The starting design was a 64-residue helical minibinder with no reliably predicted position on its target, a cyclophilin TM1367-like domain-containing protein from Thermoprotei. All structures and binding effects described here were computed rather than measured.

Target sequence: MCDLRIAVKRPNGSVLVEAEIYRDWCPLNYEIISAILPAKARAYTLDSYAVYFTLGIRVLLEKPYESAKPGDVLVIPYTNSIAVVIEPVEKLRFKSTLIGKTVGGFETLRNIRKGEPVIIDRVTKSKASGAAPWERGR

Starting binder sequence: GRITKRMVRLVRILLEQGKYNPEVLEDFLKKAEGGAKYISDEDLQKLKRAHPEYAKVFRRLLSR

Folding the sequences together gives this model.
Amino acid sequence: MCDLRIAVKRPNGSVLVEAEIYRDWCPLNYEIISAILPAKARAYTLDSYAVYFTLGIRVLLEKPYESAKPGDVLVIPYTNSIAVVIEPVEKLRFKSTLIGKTVGGFETLRNIRKGEPVIIDRVTKSKASGAAPWERGR
Amino acid sequence: GRITKRMVRLVRILLEQGKYNPEVLEDFLKKAEGGAKYISDEDLQKLKRAHPEYAKVFRRLLSR
């Protein structure tokens, strides 16, 4: 059940990863994330098991999530971030809430440089008359 | 706009989980717990000024 589809992109438009965010899993974080997109963020690695993207707004611990699988998408309040898990982990280093899952692959995240700028935005199906919200009006 | 349970929950969590200007958040909760069903435009502007990063979130969590 997918309520919001997002992409994390490099500034040049290259898509690093896409994800589906499920409102029923994280109702407050869903509203926070929905409200701030498109968002500029910076990417960092977390140990060997995840990449997180820092946000300009606090995300919340809603339902604690203890262990994670590759492709899980989390929020991590301690780092004010959205994270993508790339390796299995039995005990997450920081308290987190599961918010969704990746769509397709996430191998591009293994090449992230520390602090690399990214843009997180909604995935739109067509650019005909329905350009991304921040481009509307042109 | 109409105060929702999610709006009240967000404000409680913001007070519990972080350092930020608590006075406006506490005033909102006092009114909501006292039975207020709507937030005035003035009070909404106070929330937005105190926590501008959440302005859009507040609008999404208030209903008609």

Each step mutated the parent sequence, meaning the best design up to that point, and was compared with it. Residues belong to the binder unless identified as the target's.

## Step 1: Arg9 to Met

Changing Arg9 to Met in helix 1 left predicted binding about the same. The mutation replaced a positive charge with a flexible, nonpolar side chain, but neither version could be placed reliably on the target, so there were no contacts to compare. The starting design remained the parent sequence.

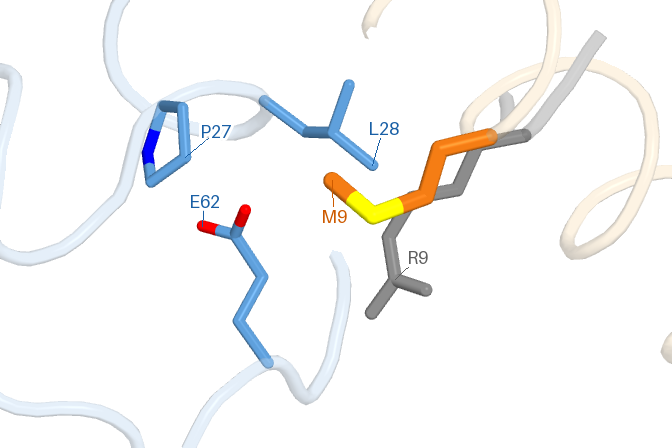
Arg9 to Met, with the old side chain in gray, the new one in orange, and target Pro27, Leu28 and Glu62 in blue. The close-ups each come from a single predicted structure, whose polar contacts are dashed; a bond that most other predictions lack is treated as absent in the text.

## Step 2: Lys19 to Ala

With the loop mutation Lys19 to Ala, the binder was predicted to bind far more tightly. It now took a defined position, with helix 1 against target Leu28 and Leu60, and helix 4 and the preceding loop against target Glu31, Ile32 and Ile57.

Ala19 itself made no consistent contact with the target, so its contacts did not explain the gain. Removing a long, charged side chain may have acted indirectly, through the loop's shape or the binder's charge. This variant became the parent sequence.

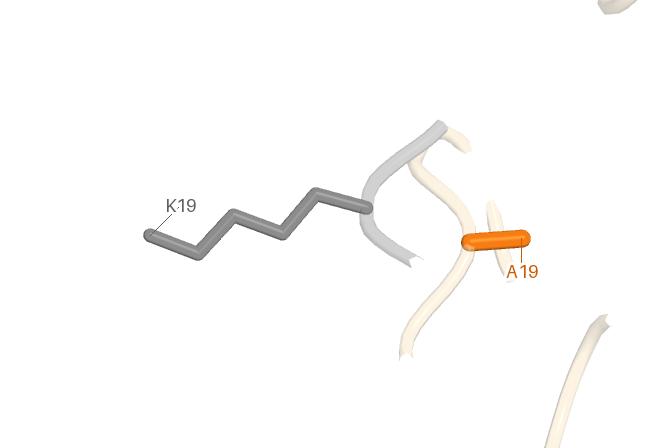
Lys19 to Ala, with no target residue near enough to be shown.

## Step 3: Tyr54 to Ser

The Tyr54 to Ser variant was predicted to bind far more weakly and was dropped. From the loop before helix 4, Tyr54 had rested against target Ile32 and Ile57 and hydrogen bonded to the backbone of target Arg58. With serine, the binder lost its defined position. Serine retains a hydroxyl, but was probably too small to cover the two isoleucines or reach that backbone.

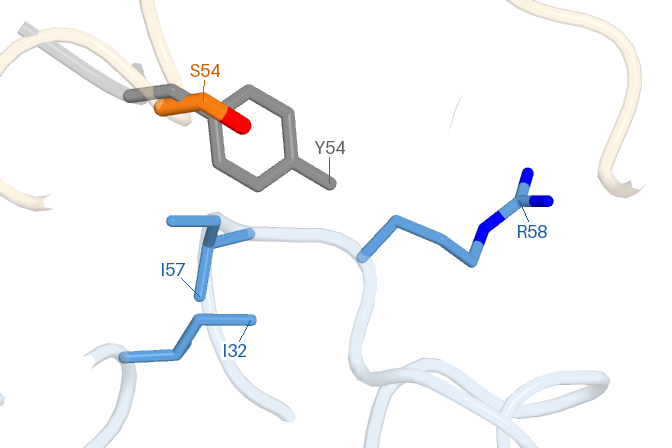
Tyr54 to Ser, overlaid on the parent's pose beside target Ile32, Ile57 and Arg58.

## Step 4: Glu53 to Ile

Mutating Glu53 to Ile, in the same loop, weakened predicted binding greatly. Both side chains lay against target Ile57, so the contacts offered no explanation. Pairing two isoleucines might look attractive, but a side chain that branches near the backbone can also restrict a loop's shape. Glu53 was kept.

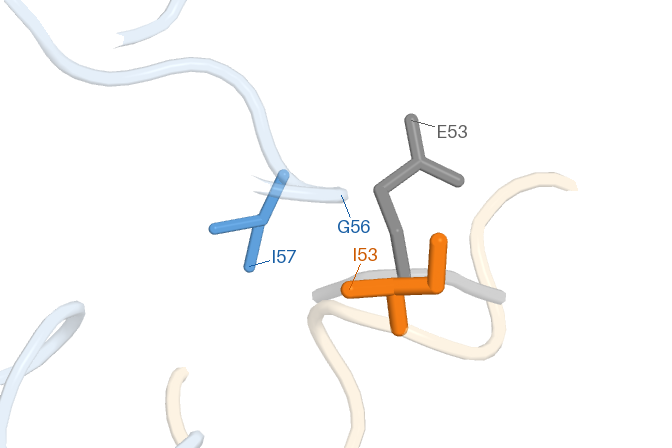
Glu53 to Ile beside target Gly56 and Ile57.

## Step 5: Tyr54 to Trp

Tyr54 to Trp gave a binder predicted to bind more weakly. Tryptophan still covered target Ile32 and Ile57 and also touched target Arg58, but the hydrogen bond to that residue's backbone was gone. Together with the serine result, this suggested that the site favored both a ring and a hydroxyl held at the ring's far end. Tyr54 stayed.

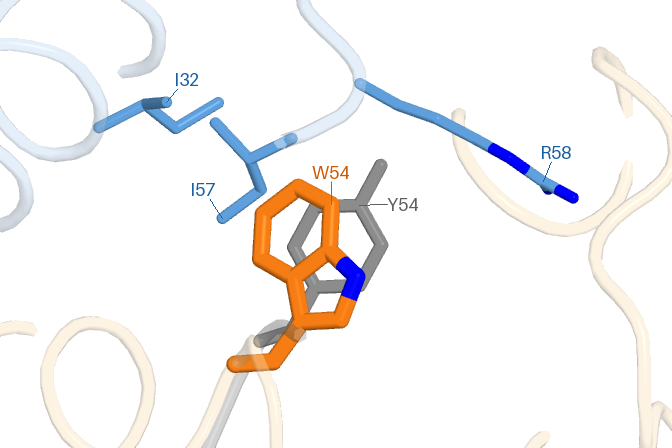
Tyr54 to Trp with target Ile32, Ile57 and Arg58.

## Step 6: Glu53 to Tyr and Arg60 to Leu

A variant combining Glu53 to Tyr with Arg60 to Leu was predicted to bind far more weakly. Glu53 had touched target Ile57. Arg60, in helix 4, had formed a salt bridge with target Glu31 and lain against target Ser34 and Ala35, although close to the like charge of target Arg122.

The variant had no dependable placement and was discarded. Leucine would remove the repulsion along with the salt bridge, but its effect could not be separated from that of Tyr53.

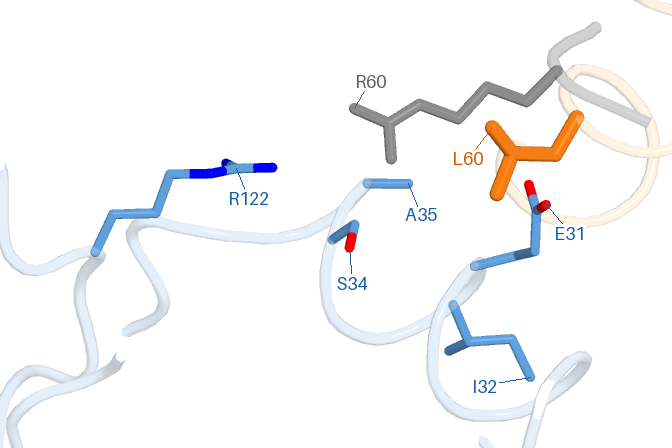
Arg60 to Leu among target Glu31, Ser34, Ala35 and Arg122.

## Step 7: Leu10 to Glu and Glu53 to His

Predicted binding fell sharply when Leu10 to Glu was paired with Glu53 to His. Leu10 had reached from helix 1 to target Leu28 and Leu60, while Glu53 met target Ile57. No clear bound arrangement remained. Burying a carboxylate between two leucines would probably be costly, though either mutation could have done the damage. Neither was kept.

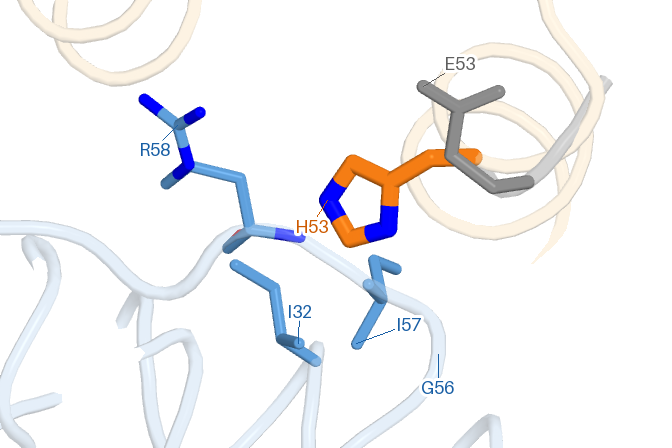
Glu53 to His, overlaid on the parent's pose near target Ile32, Gly56, Ile57 and Arg58.

## Step 8: Leu14 to Tyr and Gln17 to Trp

With Leu14 to Tyr and Gln17 to Trp, the binder was predicted to bind much more weakly. Both original helix 1 residues had leaned on target Leu60, and Gln17 had hydrogen bonded to the backbone of target Val59 and Leu61. The variant could not be positioned reliably, perhaps because two large rings crowded this target loop or because the glutamine amide was missing. The parent sequence was unchanged.

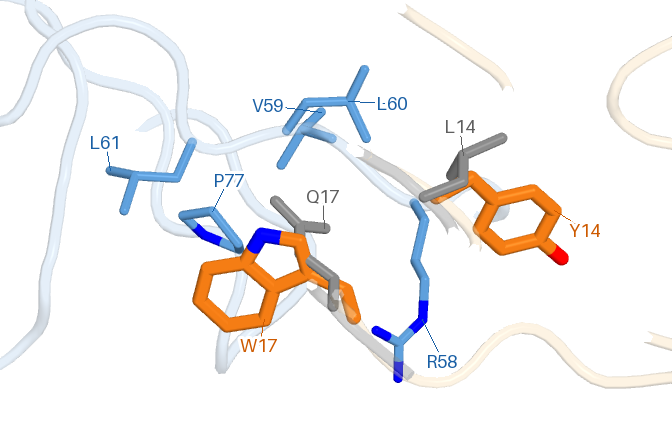
Leu14 to Tyr and Gln17 to Trp near target Arg58, Val59, Leu60, Leu61 and Pro77.

## Step 9: Arg9 to Tyr

Arg9 to Tyr caused a large drop in predicted binding and was not retained. Tyrosine preserved the contact with target Leu28, but lost both the salt bridge to target Glu62 and the hydrogen bond to its backbone.

The effects ran along helix 1. Ile13 gained contact with target Leu28 while Arg6 lost it, and Leu10 and Leu14 came away from target Leu60. The charge pair may therefore have helped align the helix once the binder had a defined position.

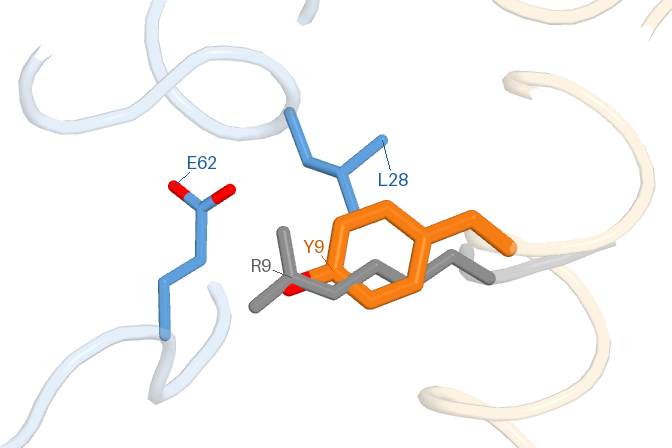
Arg9 to Tyr beside target Leu28 and Glu62.

## Step 10: Arg6 to His and Leu14 to Phe

The variant carrying Arg6 to His and Leu14 to Phe was predicted to bind about as tightly as the parent sequence. His6 stayed against target Pro27 and Leu28 without arginine's like-charge approach to target Arg23. Phe14 touched target Arg58 instead of target Leu60. The mutations may each have been neutral or may have offset one another, and neither was carried forward.

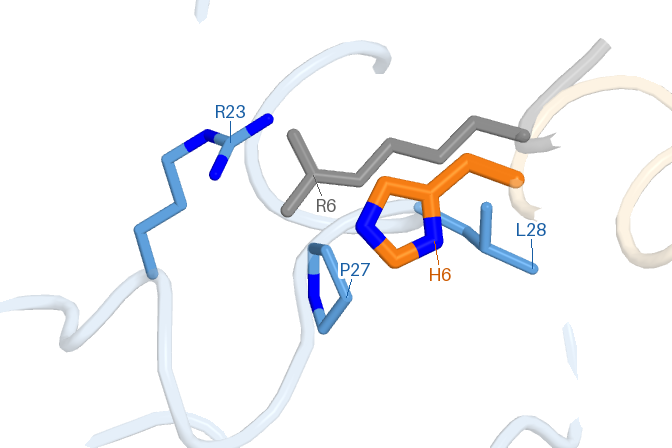
Arg6 to His near target Arg23, Pro27 and Leu28.

## Step 11: Lys48 to Ala

After Lys48 to Ala in helix 3, the binder was predicted to bind more weakly. Neither residue had a lasting contact with the target, leaving the loss unexplained by the interface. The same substitution had helped at position 19, so removing positive charge was evidently no general remedy. Lys48 was retained.

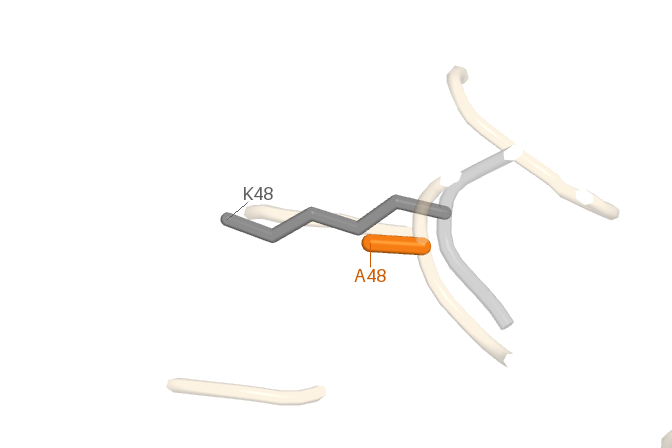
Lys48 to Ala, with no target residue close enough to appear.

## Step 12: Val57 to Phe and Arg60 to Asp

Two helix 4 mutations, Val57 to Phe and Arg60 to Asp, together made predicted binding far weaker. Val57 had sat against target Ile32, and Arg60 had paired with target Glu31. The variant had no settled position and was set aside. A bulky ring might not fit the valine's space, and aspartate might repel the target glutamate, but this step could not distinguish the two.

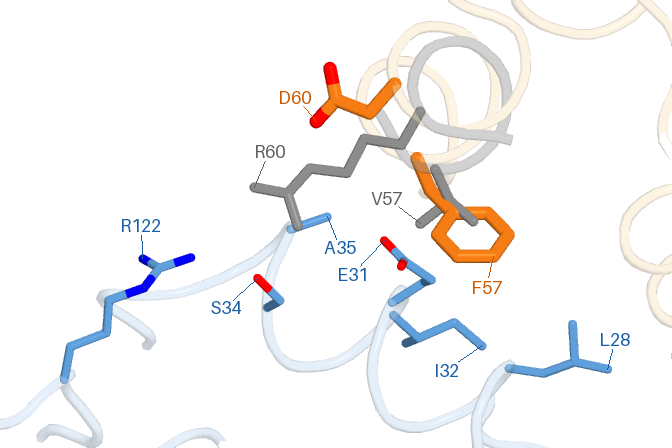
Val57 to Phe and Arg60 to Asp, overlaid on the parent's pose near target Glu31, Ile32, Ala35 and Arg122.

## Step 13: Glu53 to Tyr and Arg60 to Tyr

Combining Glu53 to Tyr with Arg60 to Tyr produced a binder predicted to bind far more weakly. As in step 6, its placement became uncertain. Tyrosine could not replace the salt bridge to target Glu31, but both variants also carried Tyr53, which alone might have accounted for the losses. The parent sequence stood.

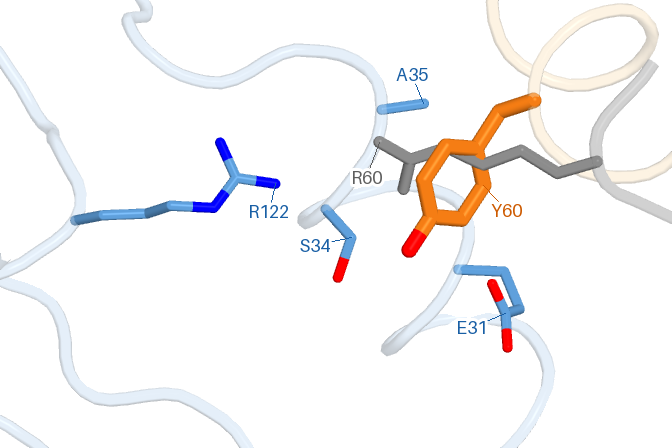
Arg60 to Tyr with target Glu31, Ser34, Ala35 and Arg122.

## Step 14: Gln17 to Met

Gln17 to Met weakened predicted binding. Methionine lay against target Arg58, Leu60 and Pro77 and made a backbone hydrogen bond with target Arg58, but the bonds to the backbone of target Val59 and Leu61 disappeared. Broader packing apparently did not compensate for an amide able to satisfy the loop's polar backbone groups. Gln17 was kept.

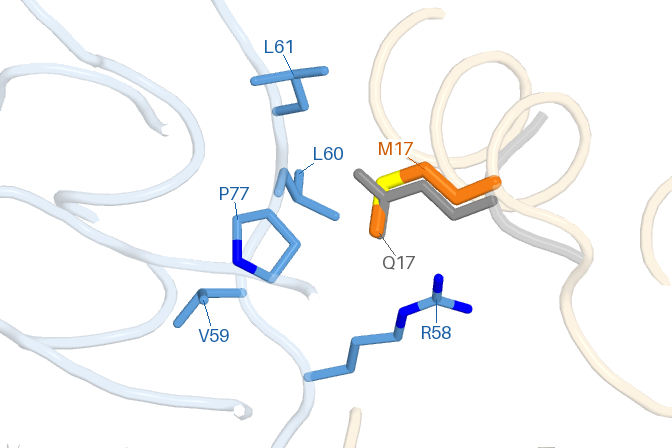
Gln17 to Met beside target Arg58, Val59, Leu60, Leu61 and Pro77.

## Step 15: Tyr54 to Trp and Val57 to Phe

When Tyr54 to Trp was joined by Val57 to Phe, the binder was predicted to bind much more weakly. Both original residues had contacted target Ile32, and the variant had no reliable docking position. Since Trp54 alone had cost less, Phe57 appeared to add to the harm, possibly by crowding that shared patch. Both mutations were dropped.

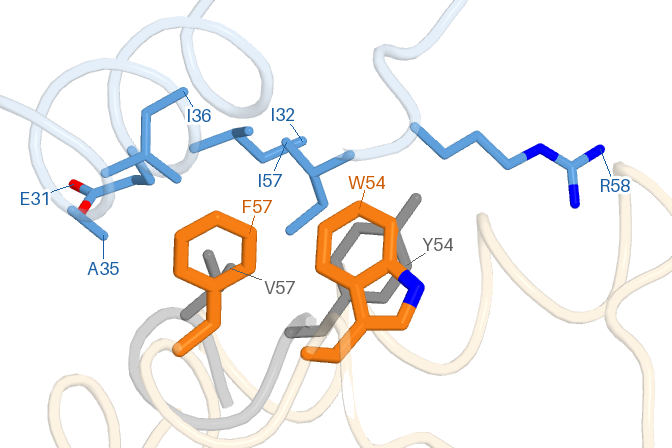
Tyr54 to Trp and Val57 to Phe near target Glu31, Ile32, Ile57 and Arg58.

## Step 16: Leu61 to Phe

The binder with Leu61 to Phe in helix 4 was predicted to bind more weakly. The ring kept leucine's contact with target Glu31 and added target Leu28. Elsewhere, Arg6 gained a salt bridge to target Glu31 but left target Pro27, and Lys56 lost touch with target Ala35. The larger side chain may have shifted both helices out of their better fit. Leu61 stayed.

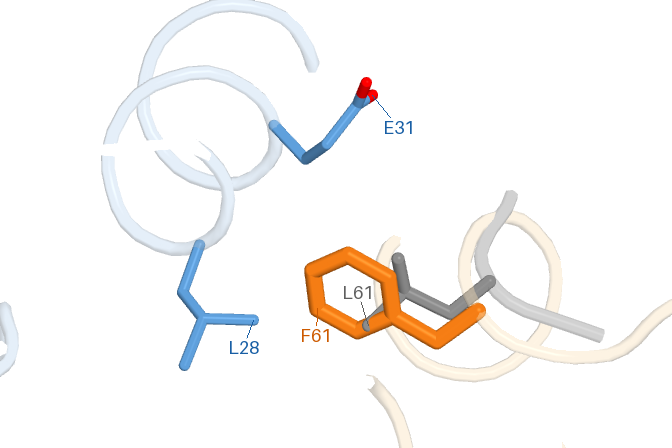
Leu61 to Phe beside target Leu28 and Glu31.

## Step 17: Arg6 to Asn and Leu10 to Phe

With Arg6 to Asn and Leu10 to Phe, the binder was predicted to bind more tightly, and it became the parent sequence. Asn6 still met target Pro27 and Leu28 but put no positive charge near target Arg23. Phe10 kept the contacts with target Leu28 and Leu60 and extended to target Ile32.

Reduced repulsion, fuller hydrophobic coverage or both could have contributed. The gain came even though Arg9 lost its hydrogen bond to the backbone of target Glu62 and Arg60 lost contact with target Ala35.

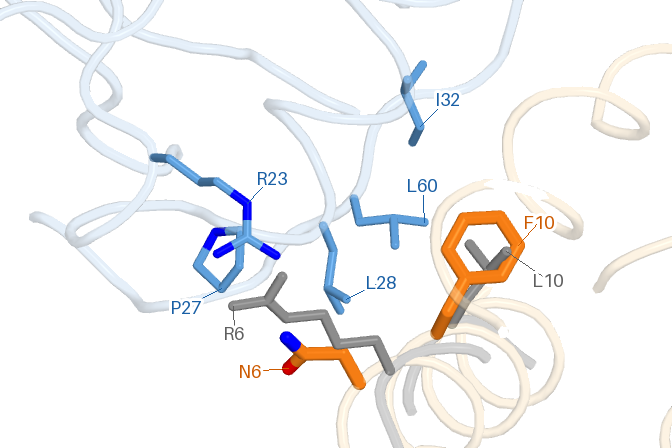
Arg6 to Asn and Leu10 to Phe with target Arg23, Pro27, Leu28, Ile32 and Leu60.

## Step 18: Arg9 to Asn and Glu53 to Ile

Arg9 to Asn together with Glu53 to Ile greatly weakened predicted binding, and neither was kept. Asn9 only grazed target Leu28 and had no salt bridge to target Glu62, while Ile53 maintained the contact with target Ile57. Phe10 and Leu61 both separated from target Leu28, and Tyr54 lost its hydrogen bond to the target Arg58 backbone. Ile53 had already been very damaging alone, so the share due to Asn9 was unclear.

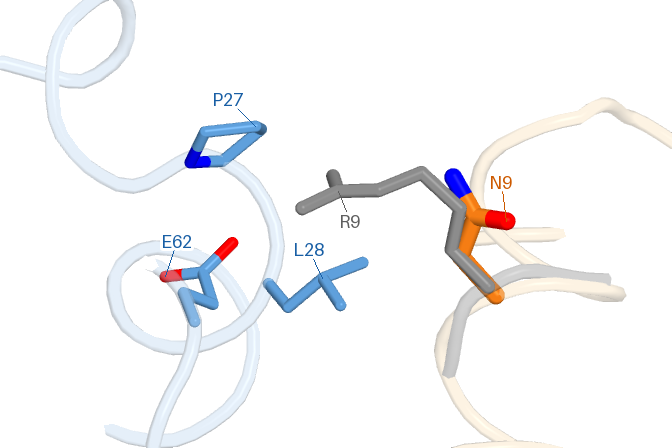
Arg9 to Asn near target Pro27, Leu28 and Glu62.

## Step 19: Tyr20 to Pro and Arg64 to Gln

Tyr20 to Pro and Arg64 to Gln yielded a binder predicted to bind more tightly, and both were carried forward. Neither original residue had engaged the target consistently. Gln64, at the binder's C terminus, now hydrogen bonded to target Arg23 and Glu31, Pro20 brushed target Arg58, and Arg60 regained target Ala35.

An amide can both accept and donate hydrogen bonds, which suits neighbors of opposite charge. Proline may also have stiffened its loop, so the gain could not be assigned to either mutation alone.

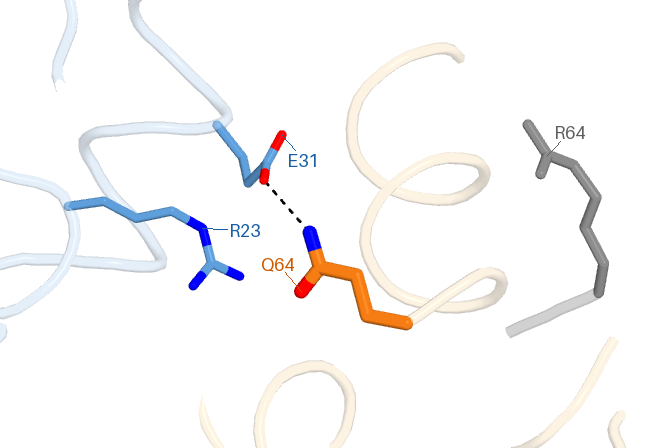
Arg64 to Gln beside target Arg23 and Glu31, with the previous binder overlaid on the new pose.

## The final design

The step 19 variant was the best of the series. It had a confidently modelled interface and was predicted to bind far more tightly than the starting design, from which it differed by Arg6 to Asn, Leu10 to Phe, Lys19 to Ala, Tyr20 to Pro and Arg64 to Gln.

Final binder sequence: GRITKNMVRFVRILLEQGAPNPEVLEDFLKKAEGGAKYISDEDLQKLKRAHPEYAKVFRRLLSQ

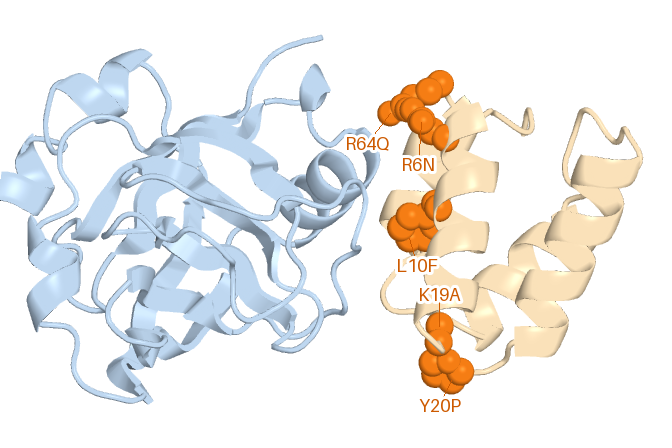
The final complex, with the target in pale blue, the binder in pale orange, and side chains that differ from the start as orange spheres.

## What this target wants from a binder

The predictions favored hydrophobic coverage of target Leu28, Ile32, Ile57 and Leu60. Phe10 spanned much of this surface, supported by Ile13, Leu14, Tyr54, Val57 and Leu61. Around it, they favored specific polar partners: an amide at position 17 and a tyrosine at 54 for the target's loop backbone, and arginine at 9 for target Glu62. The best design also had Arg60 paired with target Glu31 and neutral amides at 6 and 64, though these positions, like position 10, were only changed alongside others. Ala19, Lys48 and Glu53 were preferred for reasons their contacts did not reveal.

The predictions disfavored trading the polar contacts at 9, 17 or 54 for packing alone, shrinking Tyr54 to serine, and placing phenylalanine at 61 or probably at 57. On the weaker evidence of paired mutations, they also argued against a charge at position 10, an acidic residue facing target Glu31, and a positive charge beside target Arg23.